# Shaping a minibinder against holo-[acyl-carrier-protein] synthase

The starting design is a 74-residue minibinder with a short N-terminal strand and four helices. Its strand pairs with a strand of the target, and its helices lie across the adjoining face of the target's sheet. The target is holo-[acyl-carrier-protein] synthase from Chlamydia trachomatis serovar D. All structures and binding changes described here are computed, not measured.

Target sequence: MFGVGIDIIEIDRIRKSYQTYGDRFLKKIFTEGERVYCFSKSNPYASLAARFAAKEAVAKALGTGIGKLLKWKEIEMCRDSRQPQVVVPEALLCSLGVKRVLLSVSHSREYATAVAIAE

Starting binder sequence: SPKISIYADPEEIKELLSKGITSEDIKSFLEKAVKALKEEGKPEYEKAIKALEKMIEDEEAREKHAENLNKGLQ

Predicted starting complex, target first:
Amino acid sequence: MFGVGIDIIEIDRIRKSYQTYGDRFLKKIFTEGERVYCFSKSNPYASLAARFAAKEAVAKALGTGIGKLLKWKEIEMCRDSRQPQVVVPEALLCSLGVKRVLLSVSHSREYATAVAIAE
Amino acid sequence: SPKISIYADPEEIKELLSKGITSEDIKSFLEKAVKALKEEGKPEYEKAIKALEKMIEDEEAREKHAENLNKGLQ
């Protein structure tokens, strides 16, 4: 199963979800490393939104979606400029016949976008 | 989020990666995503469609995505 996954999200949607649900929202979706890194940034919601979009795009490119086969926190975006790296369970990649997942994320003032390619 | 998946056979992906990813490839992916969402016709997709159309017109954003993806090939 090979594909391209794309996701786009309003950064403000991440901010509002955190304001409504607090840490429970963040802990469901983001690893501790991701949370610590994002909140070290001047605009943590843009960084969180980029990671949310990245996880969605990766899951779409693999054809699994986020669910039974692939959980939110099993997808981890690299925390620095070592682009383009994302960590996904190796056993899942092997079972799907995927050699690697390429990832790009970007954000504007209002939106975060991600493009993932599974090969 | 809406499901935005563009399935391609392995030979198409292999060819794409062998020549390097361009801003126009990113534009093509976005256009296919917009077309797919419009064909579903769901009103809740309207914001997503508008955001994707802004990205289609944003060459700098597309160039950055292409650059990032190509770095992963090295």
């Amino acid at each position: 199963m090979f594909g391209v996954g794309i996701d786009i999200i309003e950064i403000d949607r991440i901010r509002k979800s955190y304001q409504t649900y607090g840490d429970r929202f963040l802990k469901k979706i983001f690893t501790e490393g991701e949370r610590v890194y994002c909140f070290s940034k001047s605009n943590p919601y843009a960084s969180l939104a980029a990671r949310f979009a990245a996880k969605e795009a990766v899951a779409k490119a693999l054809g699994t979606g986020i669910g039974k086969l692939l959980k939110w926190k099993e997808i981890e975006m690299c925390r620095d400029s070592r682009q383009p790296q994302v960590v996904v369970p190796e056993a899942l990649l092997c079972s799907l016949g995927v050699k690697r997942v390429l990832l790009s994320v970007s954000h504007s003032r209002e939106y975060a976008t991600a493009v993932a390619i599974a090969e | 989020s809406p499901k935005i998946s563009i399935y391609a056979d392995p030979e198409e992906i292999k060819e794409l990666l062998s020549k390097g990813i361009t801003s126009e490839d990113i534009k093509s992916f976005l256009e296919k995503a917009v077309k797919a969402l419009k064909e579903e016709g769901k009103p809740e997709y309207e914001k997503a469609i508008k955001a994707l159309e802004k990205m289609i017109e944003d060459e700098e954003a597309r160039e950055k995505h292409a650059e990032n993806l190509n770095k992963g090939l090295q």

Binder I4 and I6 form backbone hydrogen bonds with target I6 and V4, respectively. Helix 1 covers target F2, L102, I117 and E119, helix 2 meets target V4 and I6, and helix 3 reaches target I8, Y111 and T113. In helix 4, binder H65, N68, L69 and L73 follow the target strand from L102 to S106.

Each design is made from the best one so far, called the reference, and compared with it. Edits always name binder residues.

## The paired strand and its neighboring helices

The first design carries P2→V, I13→L and M55→I. Binder P2 makes a backbone hydrogen bond to target K60, I13 rests against target I117 and E119, and M55 touches target T113. In the computation, these edits are predicted to strengthen binding, and the design becomes the reference.

Binder V2 now pairs its backbone with target I8, L13 contacts target F2 and I117, and I55 stays on target T113. Valine has the backbone NH that proline lacks, so longer strand pairing is a plausible reason, although no edit is isolated.

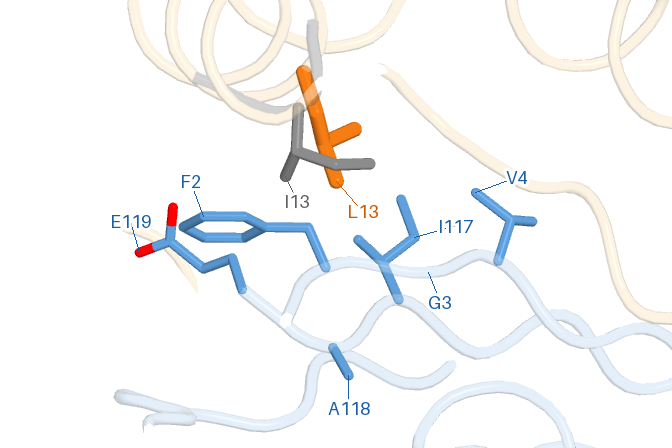
I13→L near target F2, I117 and E119, with the old side chain gray, the new one orange and target residues blue. The close-ups each come from a single predicted structure, whose polar contacts are dashed; the description keeps to bonds found in a majority of the models.

The next design combines I6→V, H65→Y and K71→L. Binder I6 pairs with target V4, H65 hydrogen-bonds to target S104 and S106, and K71 only grazes target S81 and Q83. Carrying these edits, the binder is expected to attach far less firmly, so the reference stays.

Binder V6 keeps the pairing and L71 touches target Q83. Binder Y65 spreads onto target T113 and V115 but loses the histidine's bonds to the serines. That loss may contribute, though the edits cannot be separated here.

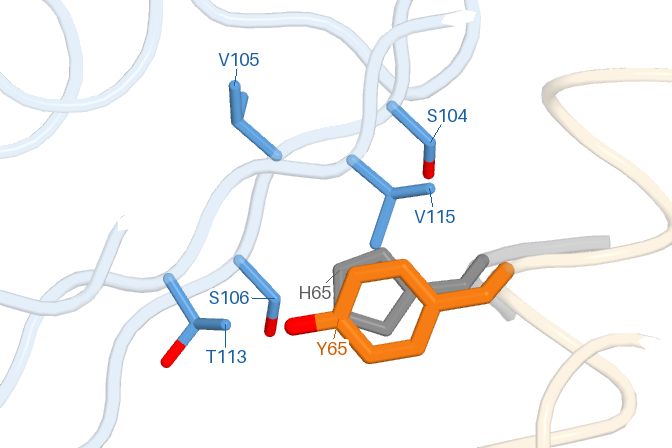
H65→Y beside target S104, S106, T113 and V115.

Consider V2→S, K3→T and L30→Q. Binder V2 pairs with target I8, K3 lies against target D7 and K60 and forms a salt bridge with E56, and L30 brushes target I6. The prediction is that these edits leave the binder holding much less tightly, and they are dropped.

Binder S2 keeps the pairing, T3 loses the salt bridge but adds a hydrogen bond to target D7, and Q30 remains in marginal contact. Making positions 2 and 30 polar may weaken hydrophobic packing, perhaps within the binder itself.

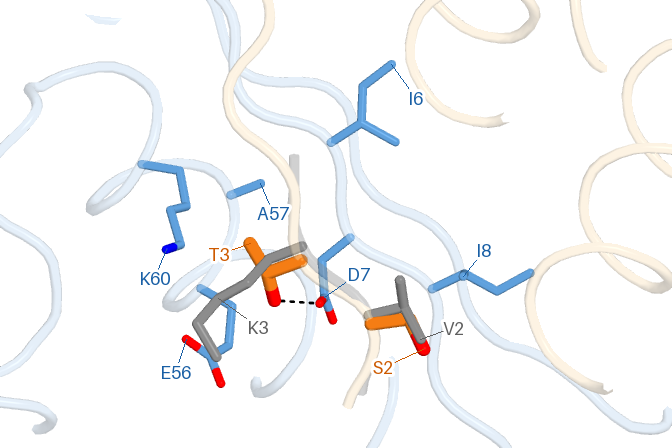
K3→T and V2→S near target D7, I8, E56 and K60.

The single edit S5→R replaces a serine that only skims target V4 and K60 in the reference. Of the two designs, the better predicted binder is the variant, which becomes the reference.

Binder R5 hydrogen-bonds to the backbone of target F2, K60 and A61 and lies along target K60 and G63. Arginine is long and rich in hydrogen-bond donors, so it probably ties the target's N-terminal segment to the carbonyls exposed at a nearby helix end.

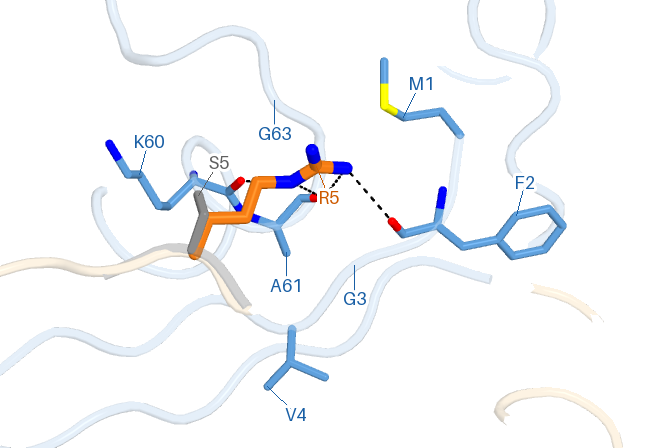
S5→R among target F2, K60, A61 and G63.

Now I6→V is made alone. Binder I6 both pairs with target V4 and presses against it. The variant is predicted to bind far less avidly than the reference and is set aside.

No reliable bound arrangement emerges, so there are no new contacts to read. Valine is just one carbon smaller and also suits strands, which suggests that the full bulk of isoleucine helps seat this strand.

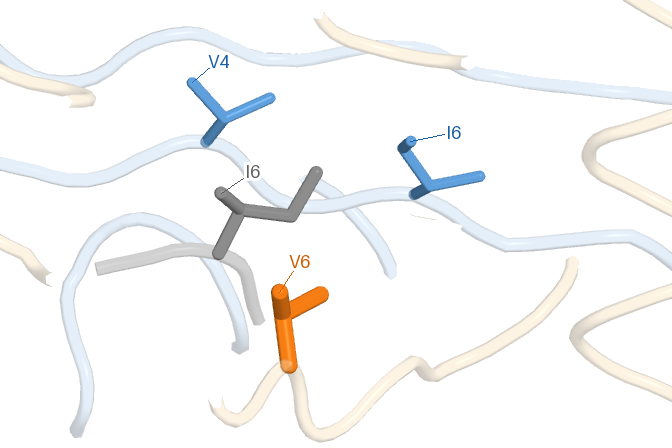
I6→V near target V4 and I6, with the variant laid onto the earlier design's pose.

## Helix 4 on the target's sheet

H65→Y is also made alone, replacing a histidine that hydrogen-bonds to target S104 and S106 and touches V105. For this variant, predicted binding deteriorates, and the histidine stays.

Binder Y65 covers more surface, reaching target T113 and V115, and makes hydrogen bonds involving backbone atoms with target S104 and T113. These gains may not repay the loss of histidine's side-chain bonds together with the cost of fitting a hydroxyl against the sheet.

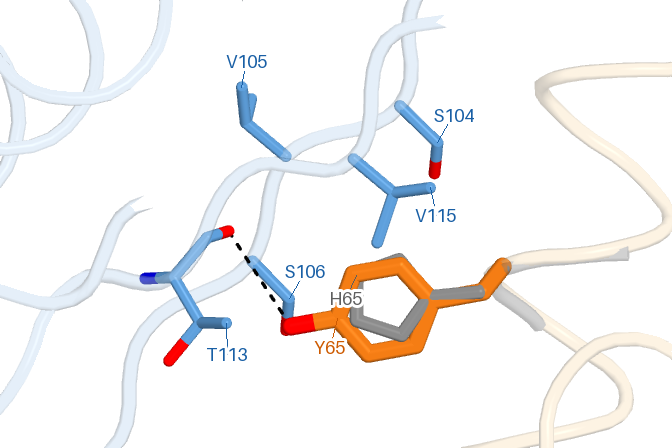
H65→Y over target S104, V105, S106, T113 and V115.

G72→T adds a side chain where glycine makes only glancing contact with target Q83, R100 and L102. The edit is computed to weaken binding greatly and is not kept.

Binder T72 does touch target L102, so the contacts offer little explanation. A β-branched residue may crowd this close approach or disturb the end of the helix.

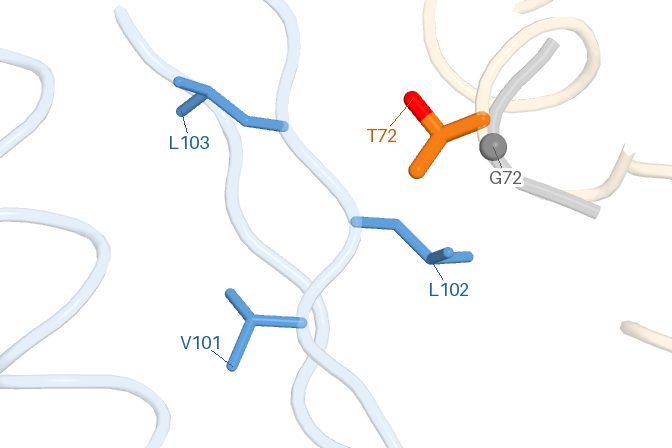
G72→T beside target V101, L102 and L103.

L69→I alters a leucine nestled among target L102, L103, S104 and I117. With isoleucine there, the binder is expected to attach about as firmly, and the reference keeps leucine.

Binder I69 meets the same target residues. This largely hydrophobic patch apparently accepts different branching when side-chain volume is preserved.

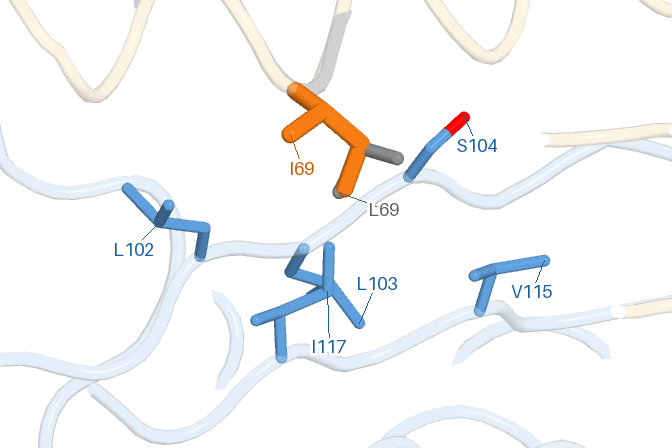
L69→I against target L102, L103, S104 and I117.

Another design joins L69→I to I4→L and A8→W. Binder L69 occupies the patch just described, I4 pairs with target I6, and A8 has no lasting contact with the target. As modelled, the edits leave the binder holding far less tightly, and none is retained.

Binder L4 and I69 preserve the old contacts, while W8 finds no steady partner. Since L69→I alone is neutral, suspicion falls on the other edits or the combination. A bulky tryptophan might distort the loop after the strand, but the contacts do not settle it.

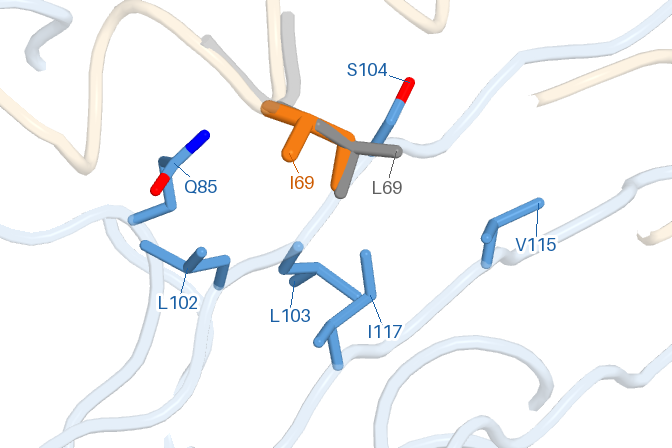
L69→I with target Q85, L102, S104 and I117.

K14→Q, L52→V, N68→G and L69→M come together. Binder K14 brushes target F2, L52 touches target I8, N68 hydrogen-bonds to target S104, and L69 sits by target L102 and I117. Between reference and variant, the better predicted binder is by far the reference, which stands.

The variant has no dependable docked position. Glycine removes a hydrogen-bonding side chain and tends to loosen helices, while valine shortens a hydrophobic contact, but any of the edits could contribute.

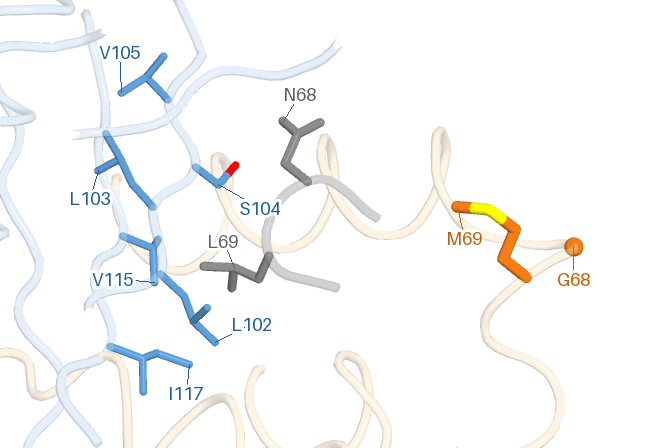
L69→M and N68→G near target L102, S104 and I117, with the variant laid onto the earlier design's pose.

L69→V alone shortens the side chain that spans target L102, L103, S104 and I117. This variant is expected to bind much less avidly than the reference and is discarded.

Its placement on the target is uncertain. Isoleucine is also β-branched and is tolerated, so lost volume is a likelier cause than branching.

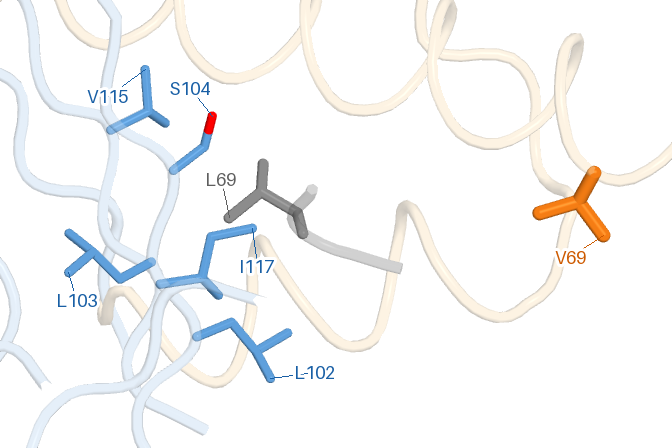
L69→V near target L102, L103, S104 and I117, with the variant overlaid on the earlier design's pose.

## The strand beside target D7 and the hydrophobic face

K3→S removes a lysine that lies against target D7 and forms a salt bridge with target E56. Predicted binding improves, and this design becomes the reference.

Binder S3 hydrogen-bonds to target D7 through both backbone and side chain, and touches target K60. A small hydroxyl may suit the aspartate while avoiding a positive charge beside that lysine. Threonine makes similar bonds in the earlier design, where accompanying edits obscure its own effect.

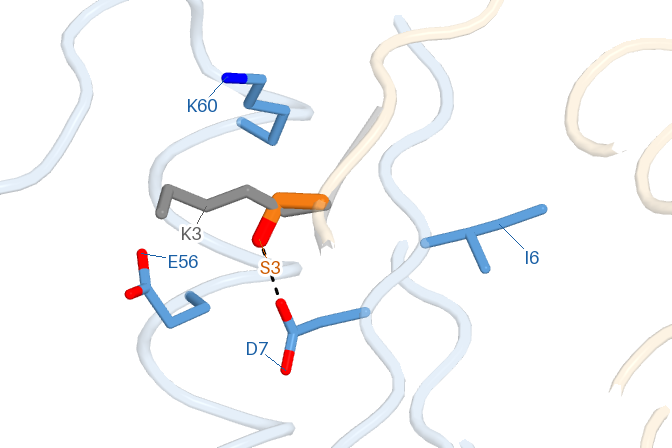
K3→S near target D7, E56 and K60.

The next design carries V2→P, S3→K, I6→V and F29→I. Binder V2 pairs with target I8, S3 bonds to target D7, and binder I6 and F29 both contact target V4. The computation predicts much weaker binding, so the reference is unchanged.

No trustworthy complex results. The outcome agrees with the single edits, which favor serine over lysine at position 3 and isoleucine over valine at position 6. The shares of V2→P and F29→I remain unknown.

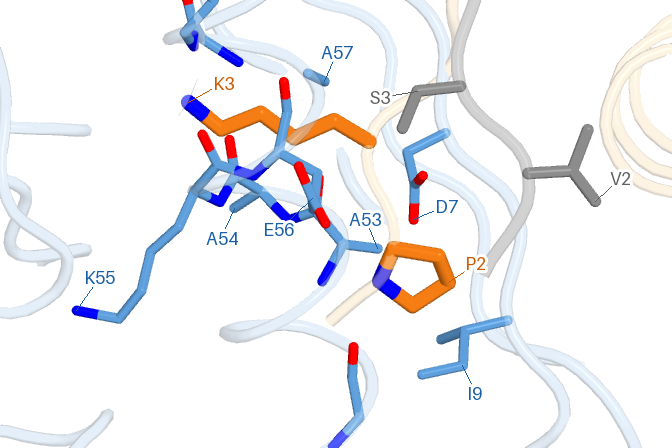
S3→K and V2→P near target D7, I9 and E56, with the variant laid onto the earlier design's pose.

L69→T puts a small polar residue in place of the leucine contacting target L102, L103, S104 and I117. Carrying it, the binder is predicted to attach far less firmly, and leucine stays.

Binder T69 has no stable target contact, and distant contacts change too, with binder P10 leaving target F2. As with valine, the side chain seems too small to anchor helix 4, and its hydroxyl probably suits the patch poorly.

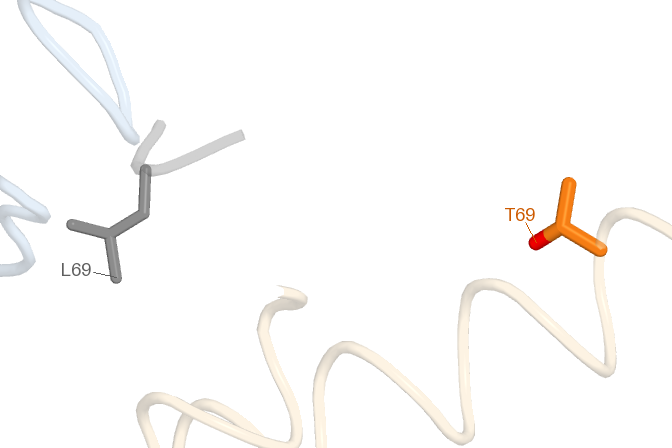
L69→T, with the old binder laid onto the new pose and no target residue close enough to be drawn.

Now take A8→V, I26→M, L30→F and H65→F. Binder A8 and I26 have no persistent target contact, L30 touches target I6, and H65 bonds to target S104 and S106. These edits are predicted to leave the binder holding more tightly, and all pass into the reference.

Binder M26 reaches target V115, F30 covers target I6, T113 and V115, and V8 just grazes target V4. Binder F65 lies across target S104 through S106, T113 and V115. Together, positions 26, 30 and 65 plausibly form a hydrophobic cluster over the sheet. Tyrosine covers similar ground at position 65 yet fares worse, so the absent hydroxyl, the new neighbors or both may matter.

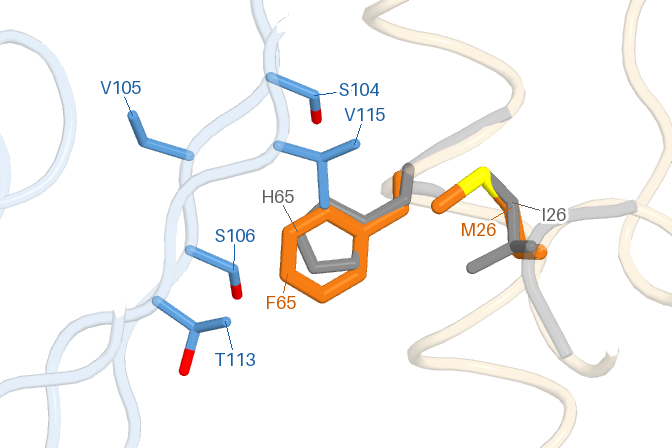
H65→F and I26→M near target S104, S106, T113 and V115.

S3→Y, L13→M and L69→V follow. Binder S3 bonds to target D7, L13 contacts target F2 and I117, and L69 fills its patch around target L102. Of the two designs, the reference is predicted to be much the better binder, and it remains.

Binder Y3 loses the bond to target D7, M13 keeps the leucine's partners, and V69 retains only target L102. Since L69→V is very costly alone, it could account for much of this, with the lost hydrogen bond possibly adding to it.

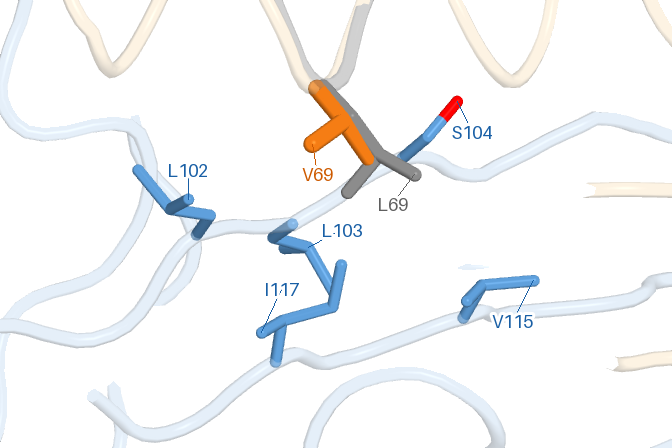
L69→V facing target L102, L103, S104 and I117.

Another combination is L13→Y, M26→Y, G72→V and L73→H. Binder L13 meets target F2 and I117, M26 meets target V115, G72 skims the surface around target L102, and L73 rests on that leucine. The variant is expected to bind far less avidly than the reference and is not carried forward.

Both tyrosines keep their predecessors' partners, but binder V72 and H73 make no steady contact, and L69 loses target I117. The end of helix 4 may be lifting away, although crowding by the tyrosines cannot be excluded.

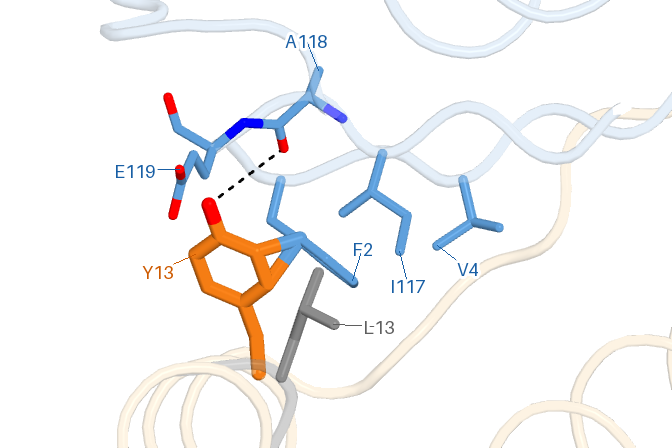
L13→Y near target F2, V4, I117 and E119.

## Backbone pairing along the strand

I4→Q changes a residue whose backbone pairs with target I6. For this variant, predicted binding is essentially unchanged, and the reference keeps isoleucine.

Binder Q4 makes the same pairing. This position seems to contribute mainly through its backbone, which would explain why an uncharged polar side chain can stand in for a hydrophobic one.

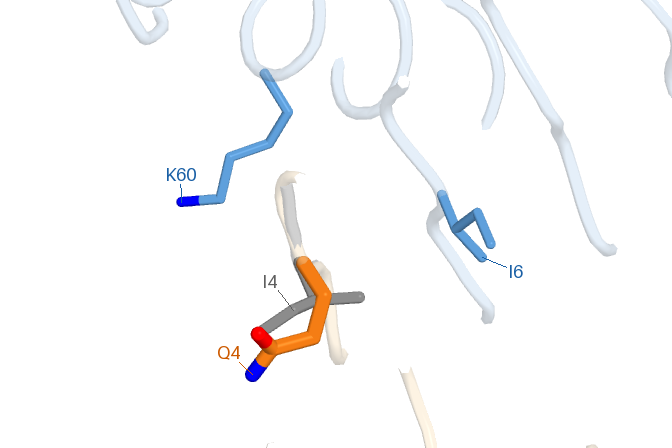
I4→Q beside target I6 and K60.

V2→E, I4→D, R5→W and I55→T are made together. Binder V2 and I4 pair with target I8 and I6, R5 bonds to the backbone of target F2, K60 and A61, and I55 touches target T113. The edits are computed to weaken binding and are not adopted.

Both pairings disappear, and binder T55 loses contact with the target. Binder W5 still lies against target K60 and G63, but without arginine's hydrogen bonds. Aspartate is a poor strand former, so the strand may be fraying, though no single edit can be blamed.

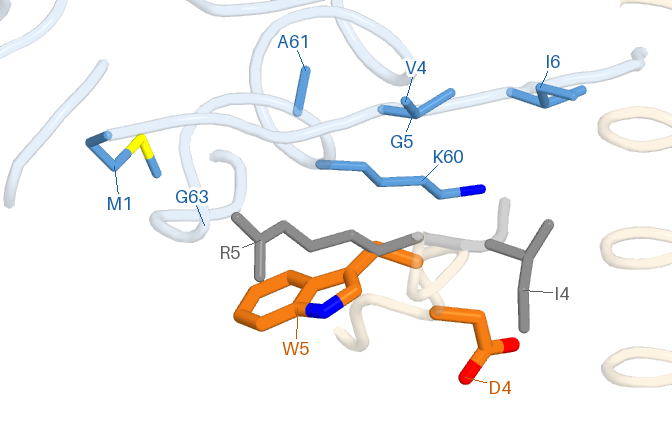
R5→W and I4→D near target I6, K60, A61 and G63.

## The interface as a whole

The best design overall carries P2→V, K3→S, S5→R, A8→V, I13→L, I26→M, L30→F, M55→I and H65→F. It is predicted to bind far better than the starting design, and its interface is modelled with confidence.

Final binder sequence: SVSIRIYVDPEELKELLSKGITSEDMKSFFEKAVKALKEEGKPEYEKAIKALEKIIEDEEAREKFAENLNKGLQ

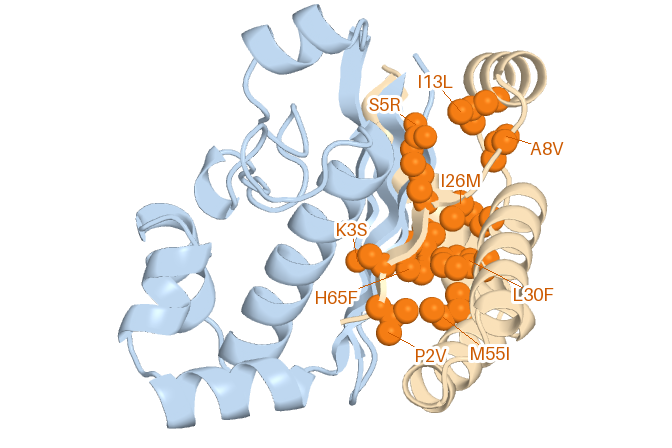
The final complex, with the target pale blue, the binder pale orange and side chains that differ from the start as orange spheres.

The predictions favor a binder strand whose positions 2, 4 and 6 pair with target I8, I6 and V4. Valine serves at position 2, position 4 accepts isoleucine or glutamine, and position 6 strongly prefers isoleucine to valine. Between them, the favored side chains are polar: serine at position 3 for target D7, and arginine at position 5 for the backbone of target F2, K60 and A61.

Across the sheet, the predictions favor hydrophobic coverage. Binder position 69 needs the bulk of leucine or isoleucine against target L102 and I117. Binder M26, F30 and F65 gather around target V115, and binder L13 bridges target F2 and I117, though these residues are supported only as parts of combined edits. Binder N68 and L73 keep their contacts with target S104 and L102.

Single edits argue against valine or threonine at position 69, valine at position 6, threonine in place of binder G72, and tyrosine in place of binder H65. Combined edits add a more tentative warning against proline or acidic residues in the paired strand, and against polar replacements on the hydrophobic face.